User: The target is a Survivin-like protein from Heteroscleromorpha, possibly a single domain of it.

Target sequence: MANTYESCDRVKEKGALYLVEDRAQTFVGSNWPFESGPCTPLKMAEAGFYYCGSAQTPDWVRCAVCHQDMEGWEESDNPRDEHKRCQPGCDYLKLKDPYTITVGDILDLEKAAYEHYIRQEGDKLSADLDEMVGDMREQLVNAEKTRTS

Starting antibody Fv, numbered sequentially along each chain: VH: DVQLQESGPSLVKPSQTLSLTCSVTGDSIELLSWSWIRKFPGNRLEYMGYVSYEGKIYYNPSLKSRISITRDTSKNQYYLDLNSVTTEDTATYYCANERLSYWGQGTLVTVSA VL: DIVLTQSPATLSVTPGNSVSLSCRASQSVNDRLHWYQQKSHESPRLLIKYAKESMSGIPSRFRGRGRGTRFRLSINSVETEDFGMYFCQQGQGDLRTFGGGTKLEIK

Computed backbone of the complex, before any changes:
């Protein structure tokens, strides 16, 4: 059984997700909970998101360009507004019309996607290292206290 | 287990300096970073700043002109000074570790004439 | 500054029922969102770190979820010892901020 963190990466590997239709297709047959209102699969795809969820996390999505994960959606949410609030620097949001992108646009989005990935992985690694250093310092304090008492 | 206890005056007059001490029980205070947090009436929490194990300081920008956080590693103590207080500085003051996973018991400081 | 908005401000519940507390960030904090409980006359207690990781000794009825800007703390089958204040806190960067809190009280 594939675990849930791998399902999103497998959807990405099926092909380019820079077209609205391809992102919308990732919601077909999914656990996405909203079929009407402003928070529909098509509106999610128009906002740059593809489906990453499962039965356990039915509303998990990821932007194809900035890779921002989002969940906790409500039926009345506007996907583009929430995307801009969460990740205002996303290059996908700079597109004028996601339905009329050129080959040049696709190449620009691919470059942006890689740049976003690098920055996010760097930030995550830095934060993880800070936590590890903090854990080690607490362990050294506890070990020294035990030895001196 | 590291234990933290705040101490200082419970009443301070406006325009004076609020001075608090955080006493840490443990032999390795110089290896840890420590924070001050306050809780206002009405349950609003505000992070005030920290001092790192290297002595590096961070202050909340809203307090930067009035706050000083210092330490004395020989006494296992951390200090908070808040200058020019007003009644709006009335709060319960806590010291905590950098990761905010261990908190002191808190000390209520009232600022009134 | 990253503003954390908690809702509802007060949540009344009969023990045994389940509740969900909301925390919304004004911009992405990724998974750097932590949950605290504060009972009357006590200091804050860290329950959940990094959105989903329970601290040692925290009952399994407490569950955190969320990513980015939307986070929830669920308490399944609330017990009388669970009543009190709940705060979310974000640790993205040096300026940590807290939500306004949700008061969990008996109905």
């Amino acid at each position: 059984m594939a675990n849930t963190y791998e399902s999103c990466d497998r959807v990405k590997e099926k092909g380019a997700l820079y077209l609205v239709e391809d992102r919308a297709q990732t919601f077909v047959g999914s656990n996405w909970p909203f079929e009407s209102g402003p928070c529909t699969p098509l509106k999610m795809a128009e906002a740059g998101f593809y489906y990453c969820g499962s039965a356990q996390t039915p509303d998990w999505v990821r932007c194809a360009v900035c890779h921002q994960d989002m969940e906790g959606w409500e039926e009345s949410d506007n996907p583009r507004d929430e995307h801009k609030r969460c990740q205002p620097g996303c290059d996908y949001l700079k597109l004028k019309d996601p339905y009329t992108i050129t080959v040049g646009d696709i190449l620009d989005l691919e470059k942006a996607a890689y740049e976003h990935y690098i920055r996010q992985e760097g930030d995550k690694l830095s934060a993880d290292l800070d936590e590890m250093v903090g854990d080690m310092r607490e362990q050294l304090v506890n070990a020294e206290k035990t030895r001196t008492s | 287990d590291v234990q933290l206890q705040e101490s200082g005056p419970s009443l301070v007059k406006p325009s004076q300096t609020l001075s608090l001490t955080c006493s840490v029980t443990g032999d390795s205070i110089e290896l840890l970073s420590w924070s001050w947090i306050r809780k206002f009436p009405g349950n609003r929490l505000e992070y005030m700043g920290y001092v790192s194990y290297e002595g590096k300081i961070y202050y909340n920008p809203s307090l930067k002109s009035r706050i000083s956080i210092t330490r004395d590693t020989s006494k296992n103590q951390y200090y908070l000074d808040l200058n020019s207080v007003t009644t709006e500085d009335t709060a319960t003051y806590y010291c905590a570790n950098e990761r905010l996973s261990y908190w002191g018991q808190g000390t209520l400081v009232t600022v009134s004439a | 500054d990253i503003v954390l908005t908690q809702s509802p401000a007060t949540l009344s519940v009969t023990p045994g029922n389940s509740v969900s507390l909301s925390c919304r960030a004004s911009q992405s904090v990724n998974d750097r969102l932590h949950w605290y409980q504060q009972k009357s006359h006590e200091s804050p207690r860290l329950l959940i770190k990094y959105a989903k990781e329970s601290m040692s000794g925290i009952p399994s009825r407490f569950r955190g979820r969320g990513r980015g800007t939307r986070f929830r703390l669920s308490i399944n089958s609330v017990e009388t010892e669970d009543f009190g204040m709940y705060f979310c806190q974000q640790g993205q960067g040096d300026l940590r901020t807290f939500g306004g809190g949700t008061k969990l009280e008996i109905k």

Expert: All structures and binding changes here are computational predictions, not lab measurements.

User: Is heavy-chain Leu31 to Val, in CDR-H1, a neutral change for binding?

Expert: Yes, it is predicted to be neutral. Neither version settles into a reliable position on the target, so there are no contacts to compare. The starting design remains the current lead.

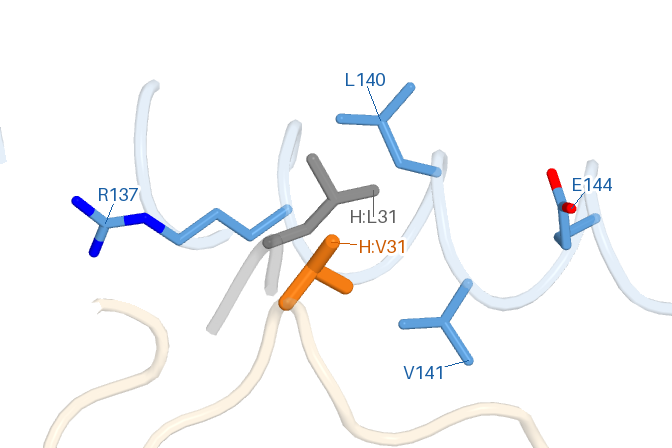
Heavy-chain Leu31 to Val with target Arg137, Leu140, Val141 and Glu144; close-ups show the old side chain in gray, the new in orange and target residues in blue. The close-ups each come from a single predicted structure, whose polar contacts are dashed; only those that persist from model to model count as bonds in the text.

User: Can heavy-chain Leu31 to Tyr out-bind the current lead?

Expert: No, the prediction is a tie. An aromatic ring leaves the placement just as uncertain, and Leu stays.

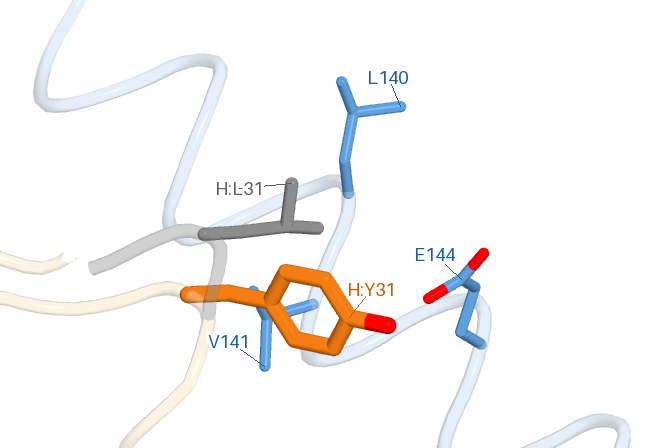
Heavy-chain Leu31 to Tyr, with target Leu140, Val141 and Glu144.

User: How does heavy-chain Ser28 to Ala, also in CDR-H1, affect affinity?

Expert: It has no discernible effect on predicted affinity. With or without the hydroxyl, the antibody finds no dependable binding mode. Ser is retained.

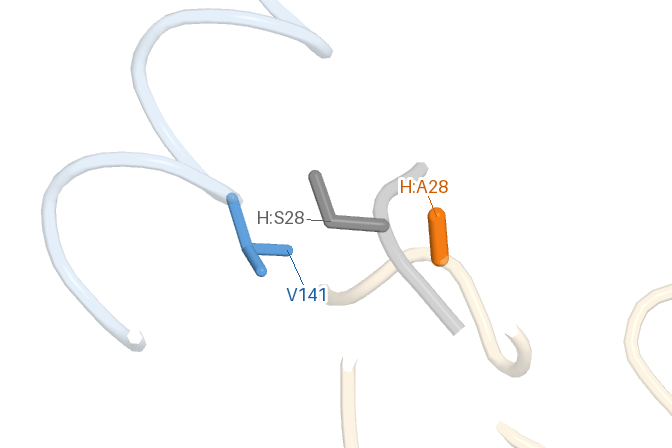
Heavy-chain Ser28 to Ala near target Val141, with the old binder laid onto the new pose.

User: With light-chain Ser28 to Gly, in CDR-L1, is binding stronger or weaker?

Expert: Stronger, as modelled, and this becomes the current lead. A well-defined complex emerges, with Gly28 hydrogen bonding to target Cys86, backbone to backbone. Glycine's flexibility and lack of a side chain may let the loop come close enough for that bond.

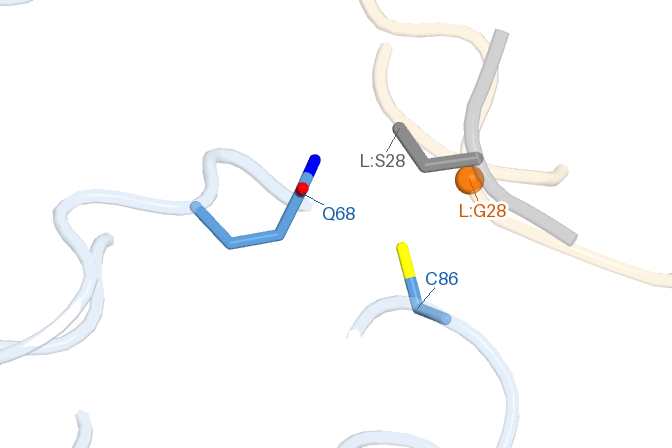
Light-chain Ser28 to Gly, with target Gln68 and Cys86.

User: Where does heavy-chain Leu31 to Glu stand relative to the current lead?

Expert: Behind it in the predictions, so Leu stays. Leu31 rests against target Val141. Glu keeps that contact and adds a salt bridge and a backbone hydrogen bond to target Arg137. However, light-chain Asn30 loses its hydrogen bond to target Gln68, and light-chain Arg67 loses its backbone bond and packing with target Glu71. The local gain seems to be outweighed by these distant losses.

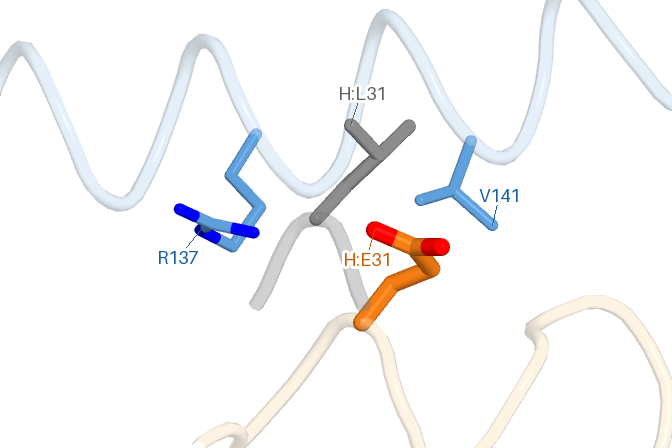
Heavy-chain Leu31 to Glu, with target Arg137 and Val141.

User: Is heavy-chain Leu32 to Gln, in CDR-H1, a downgrade?

Expert: Yes, a predicted downgrade, and it is dropped. Leu32 nestles against Arg137, Glu138 and Val141 on a target helix, whereas Gln only grazes Val141. Heavy-chain Leu31 picks up target Glu144, but the light chain's hydrogen bonds to Gln68 and Glu71 go. A polar amide probably suits this patch poorly, since valine and the carbon stems of charged residues offer a greasy surface.

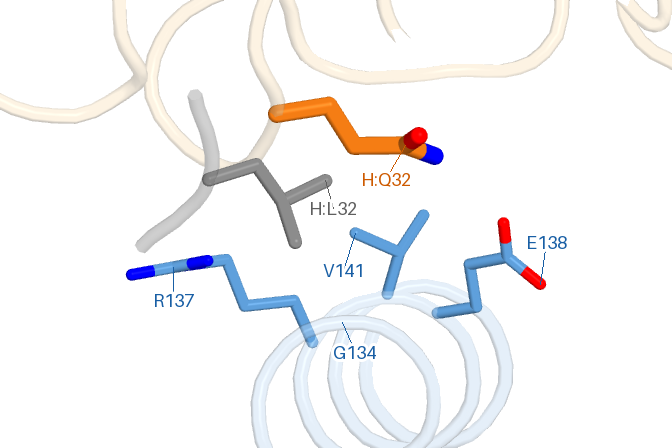
Heavy-chain Leu32 to Gln, with target Gly134, Arg137, Glu138 and Val141.

User: Is heavy-chain Ser101 to Gly, in CDR-H3, neutral?

Expert: Yes, neutral by prediction. Ser only brushes target Glu138 and Gly makes no lasting contact, so little appears to be at stake. Heavy-chain Leu31 shifts from target Val141 to Arg137, and heavy-chain Tyr53 stops leaning on Arg137. The current lead is unchanged.

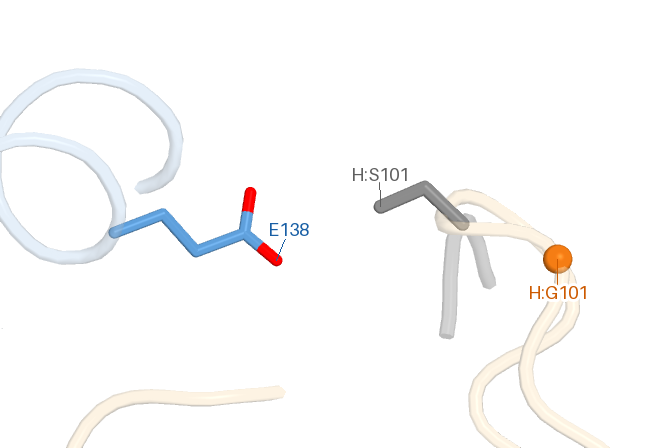
Heavy-chain Ser101 to Gly, with target Glu138.

User: Can heavy-chain Ser101 to Tyr out-bind the current lead?

Expert: Yes, by a wide predicted margin, and it is carried forward. Where Ser hardly reaches Glu138, Tyr hydrogen bonds to target Glu131. Heavy-chain Tyr102 also gains a hydrogen bond to target Glu138, and heavy-chain Leu31 a backbone bond to target Arg137. The long side chain likely delivers its hydroxyl to a carboxylate beyond the reach of Ser or Gly, helping seat the heavy chain along the helix.

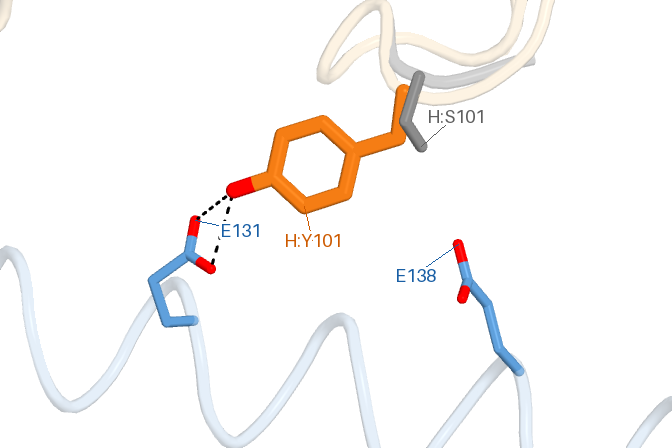
Heavy-chain Ser101 to Tyr, with target Glu131 and Glu138.

User: What does heavy-chain Ser33 to Asp, in CDR-H1, do to affinity?

Expert: Predicted affinity falls sharply, so Ser stays. Ser33 has no stable target contact, and Asp only skims Arg137. Heavy-chain Glu54 gains a salt bridge to that arginine, but heavy-chain Leu31 loses its backbone bond to it and Tyr53 its packing. Heavy-chain Asn97 also lets go of target Glu138. The added charge may disturb the arrangement around Arg137 and Glu138.

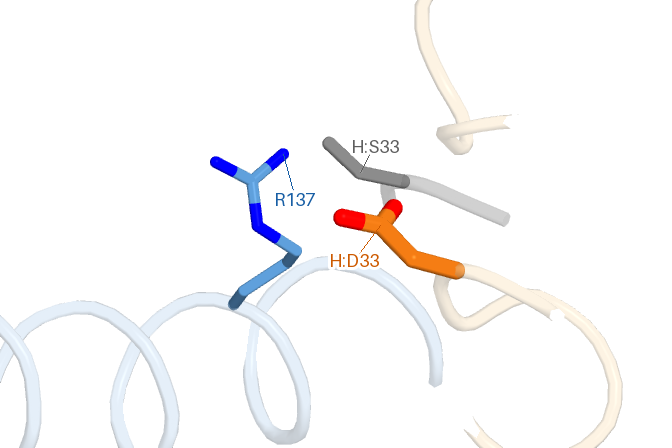
Heavy-chain Ser33 to Asp, with target Arg137.

User: Stronger or weaker with light-chain Asp31 to Gln, in CDR-L1?

Expert: Much stronger in the prediction, making this the current lead. Asp has no persistent contact, and Gln just brushes target Asn3. The gains lie elsewhere: light-chain Lys52 and Arg67 form salt bridges with target Glu6, and light-chain Gly68 bonds backbone to backbone with target Asp69. Removing a negative charge plausibly eases the approach to this acidic surface.

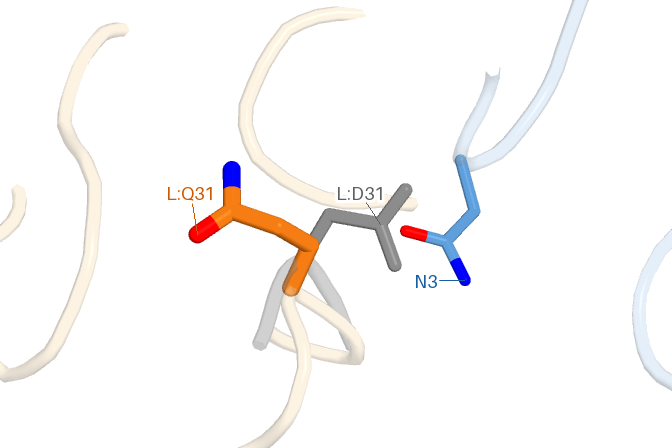
Light-chain Asp31 to Gln, with target Asn3.

User: Where does light-chain Gly28 to Val stand against the current lead?

Expert: Far behind, as computed, and Gly is kept. Val presses against target Cys86, but the backbone hydrogen bond is gone. Light-chain Arg67 loses its backbone bond to target Glu71, while heavy-chain Asn97 loses its hydrogen bond and Tyr102 its packing at target Glu138. Since Ser also trails Gly, this position probably has little room for a side chain or needs glycine's backbone freedom.

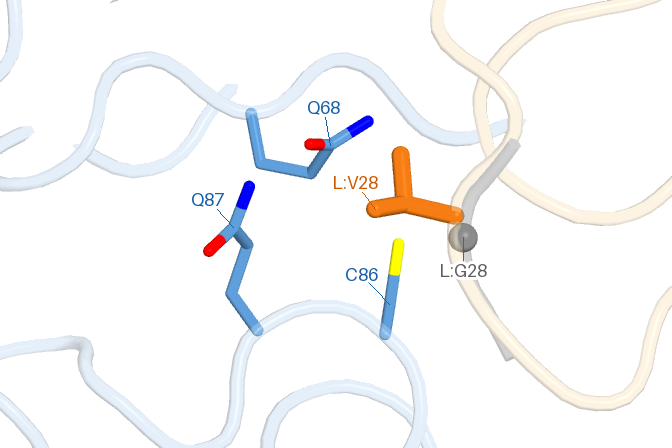
Light-chain Gly28 to Val, with target Gln68, Cys86 and Gln87.

User: Should heavy-chain Leu32 to Val count as a downgrade?

Expert: No, it is a lateral move in predicted binding, and Leu remains. Val covers the same target residues, Arg137, Glu138 and Val141. Taken with the Gln substitution, this suggests that nonpolar character matters more here than exact size.

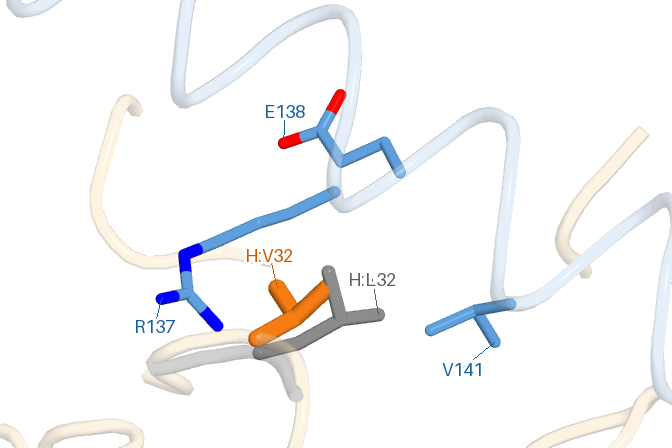
Heavy-chain Leu32 to Val, with target Arg137, Glu138 and Val141.

User: Is heavy-chain Leu31 to Ile neutral?

Expert: Yes, it is modelled as neutral. Ile preserves the backbone bond to target Arg137 and the contact with Val141, and extends its packing to Arg137 and Leu140. That extra contact brings no evident benefit, so Leu stays.

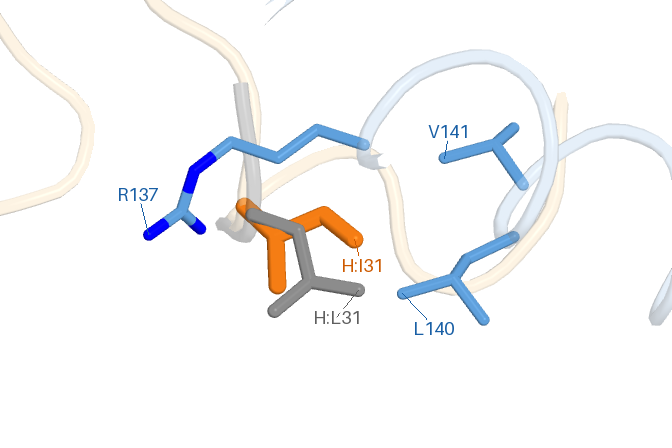
Heavy-chain Leu31 to Ile, with target Arg137, Leu140 and Val141.

User: Can heavy-chain Tyr53 to Arg, in CDR-H2, out-bind the current lead?

Expert: No, they are predicted to tie, and Tyr is kept. Tyr lies against target Arg137 and hydrogen bonds to it. Arg keeps the packing but replaces the bond with a close pairing of like charges, and heavy-chain Leu31 loses its backbone bond to Arg137. The contacts do not explain why this costs so little.

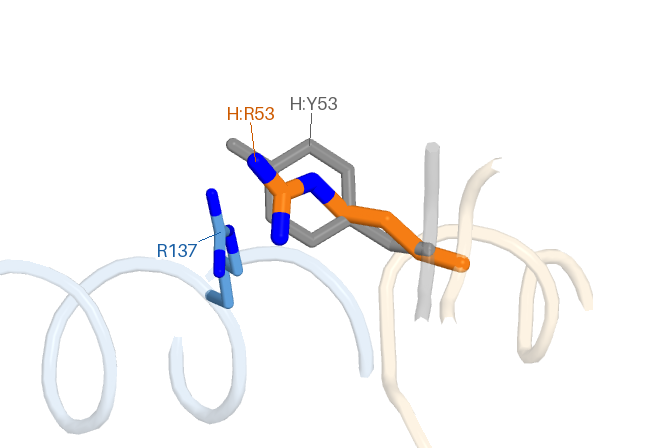
Heavy-chain Tyr53 to Arg, with target Arg137.

User: How does heavy-chain Ser28 to Val affect affinity?

Expert: Computed affinity shows no discernible change. Ser lightly touches target Val141 and Glu144, and Val sits more snugly against both, but this contact may be too peripheral to matter. The step is not carried forward.

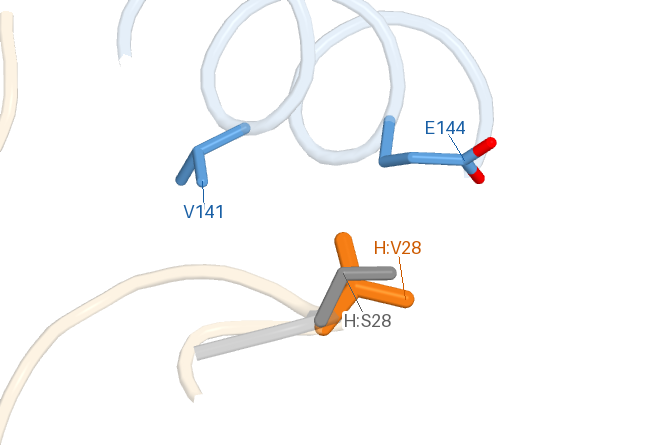
Heavy-chain Ser28 to Val, with target Val141 and Glu144.

User: Which design is best overall, and what does this target want?

Expert: The best combines light-chain Ser28 to Gly, heavy-chain Ser101 to Tyr and light-chain Asp31 to Gln. It has a confidently modelled interface and is predicted to bind far better than the start.

Its sequence is: VH: DVQLQESGPSLVKPSQTLSLTCSVTGDSIELLSWSWIRKFPGNRLEYMGYVSYEGKIYYNPSLKSRISITRDTSKNQYYLDLNSVTTEDTATYYCANERLYYWGQGTLVTVSA VL: DIVLTQSPATLSVTPGNSVSLSCRASQGVNQRLHWYQQKSHESPRLLIKYAKESMSGIPSRFRGRGRGTRFRLSINSVETEDFGMYFCQQGQGDLRTFGGGTKLEIK

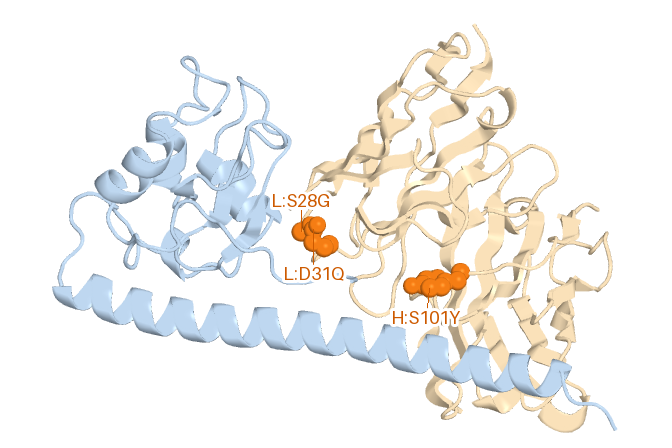
The whole final complex, with the target pale blue, the binder pale orange and the side chains that differ from the start as orange spheres.

The predictions favor hydrogen-bond donors and positive charges facing the target's acidic helix. Heavy-chain Tyr101 reaches target Glu131, as do light-chain Lys49 and Tyr50. Heavy-chain Arg99 forms salt bridges with target Glu131, Asp135 and Glu138, and heavy-chain Asn97 and Tyr102 bond to Glu138. Farther along, target Arg137 and Val141 suit aliphatic side chains: Leu or Ile at heavy-chain 31, and Leu or Val at 32.

On the light chain, the predictions favor Gly at 28 for the backbone bond to target Cys86, and uncharged Gln over Asp at 31. Its basic residues, several in the framework, meet more target acids: Lys52 and Arg67 at Glu6, Arg67 at Glu71, Arg24 at Glu74, Arg70 at Asp77 and Glu82, and Arg32 at Asp123. These pairings are seen in the model but not probed by substitution.

The predictions disfavor acidic residues at heavy-chain 31 and 33, even with Arg137 nearby, polar Gln at heavy-chain 32, and Ser or Val at light-chain 28. Extra packing at heavy-chain 28 or 31 brings no predicted gain, and a new local contact can come at the expense of bonds elsewhere in the interface.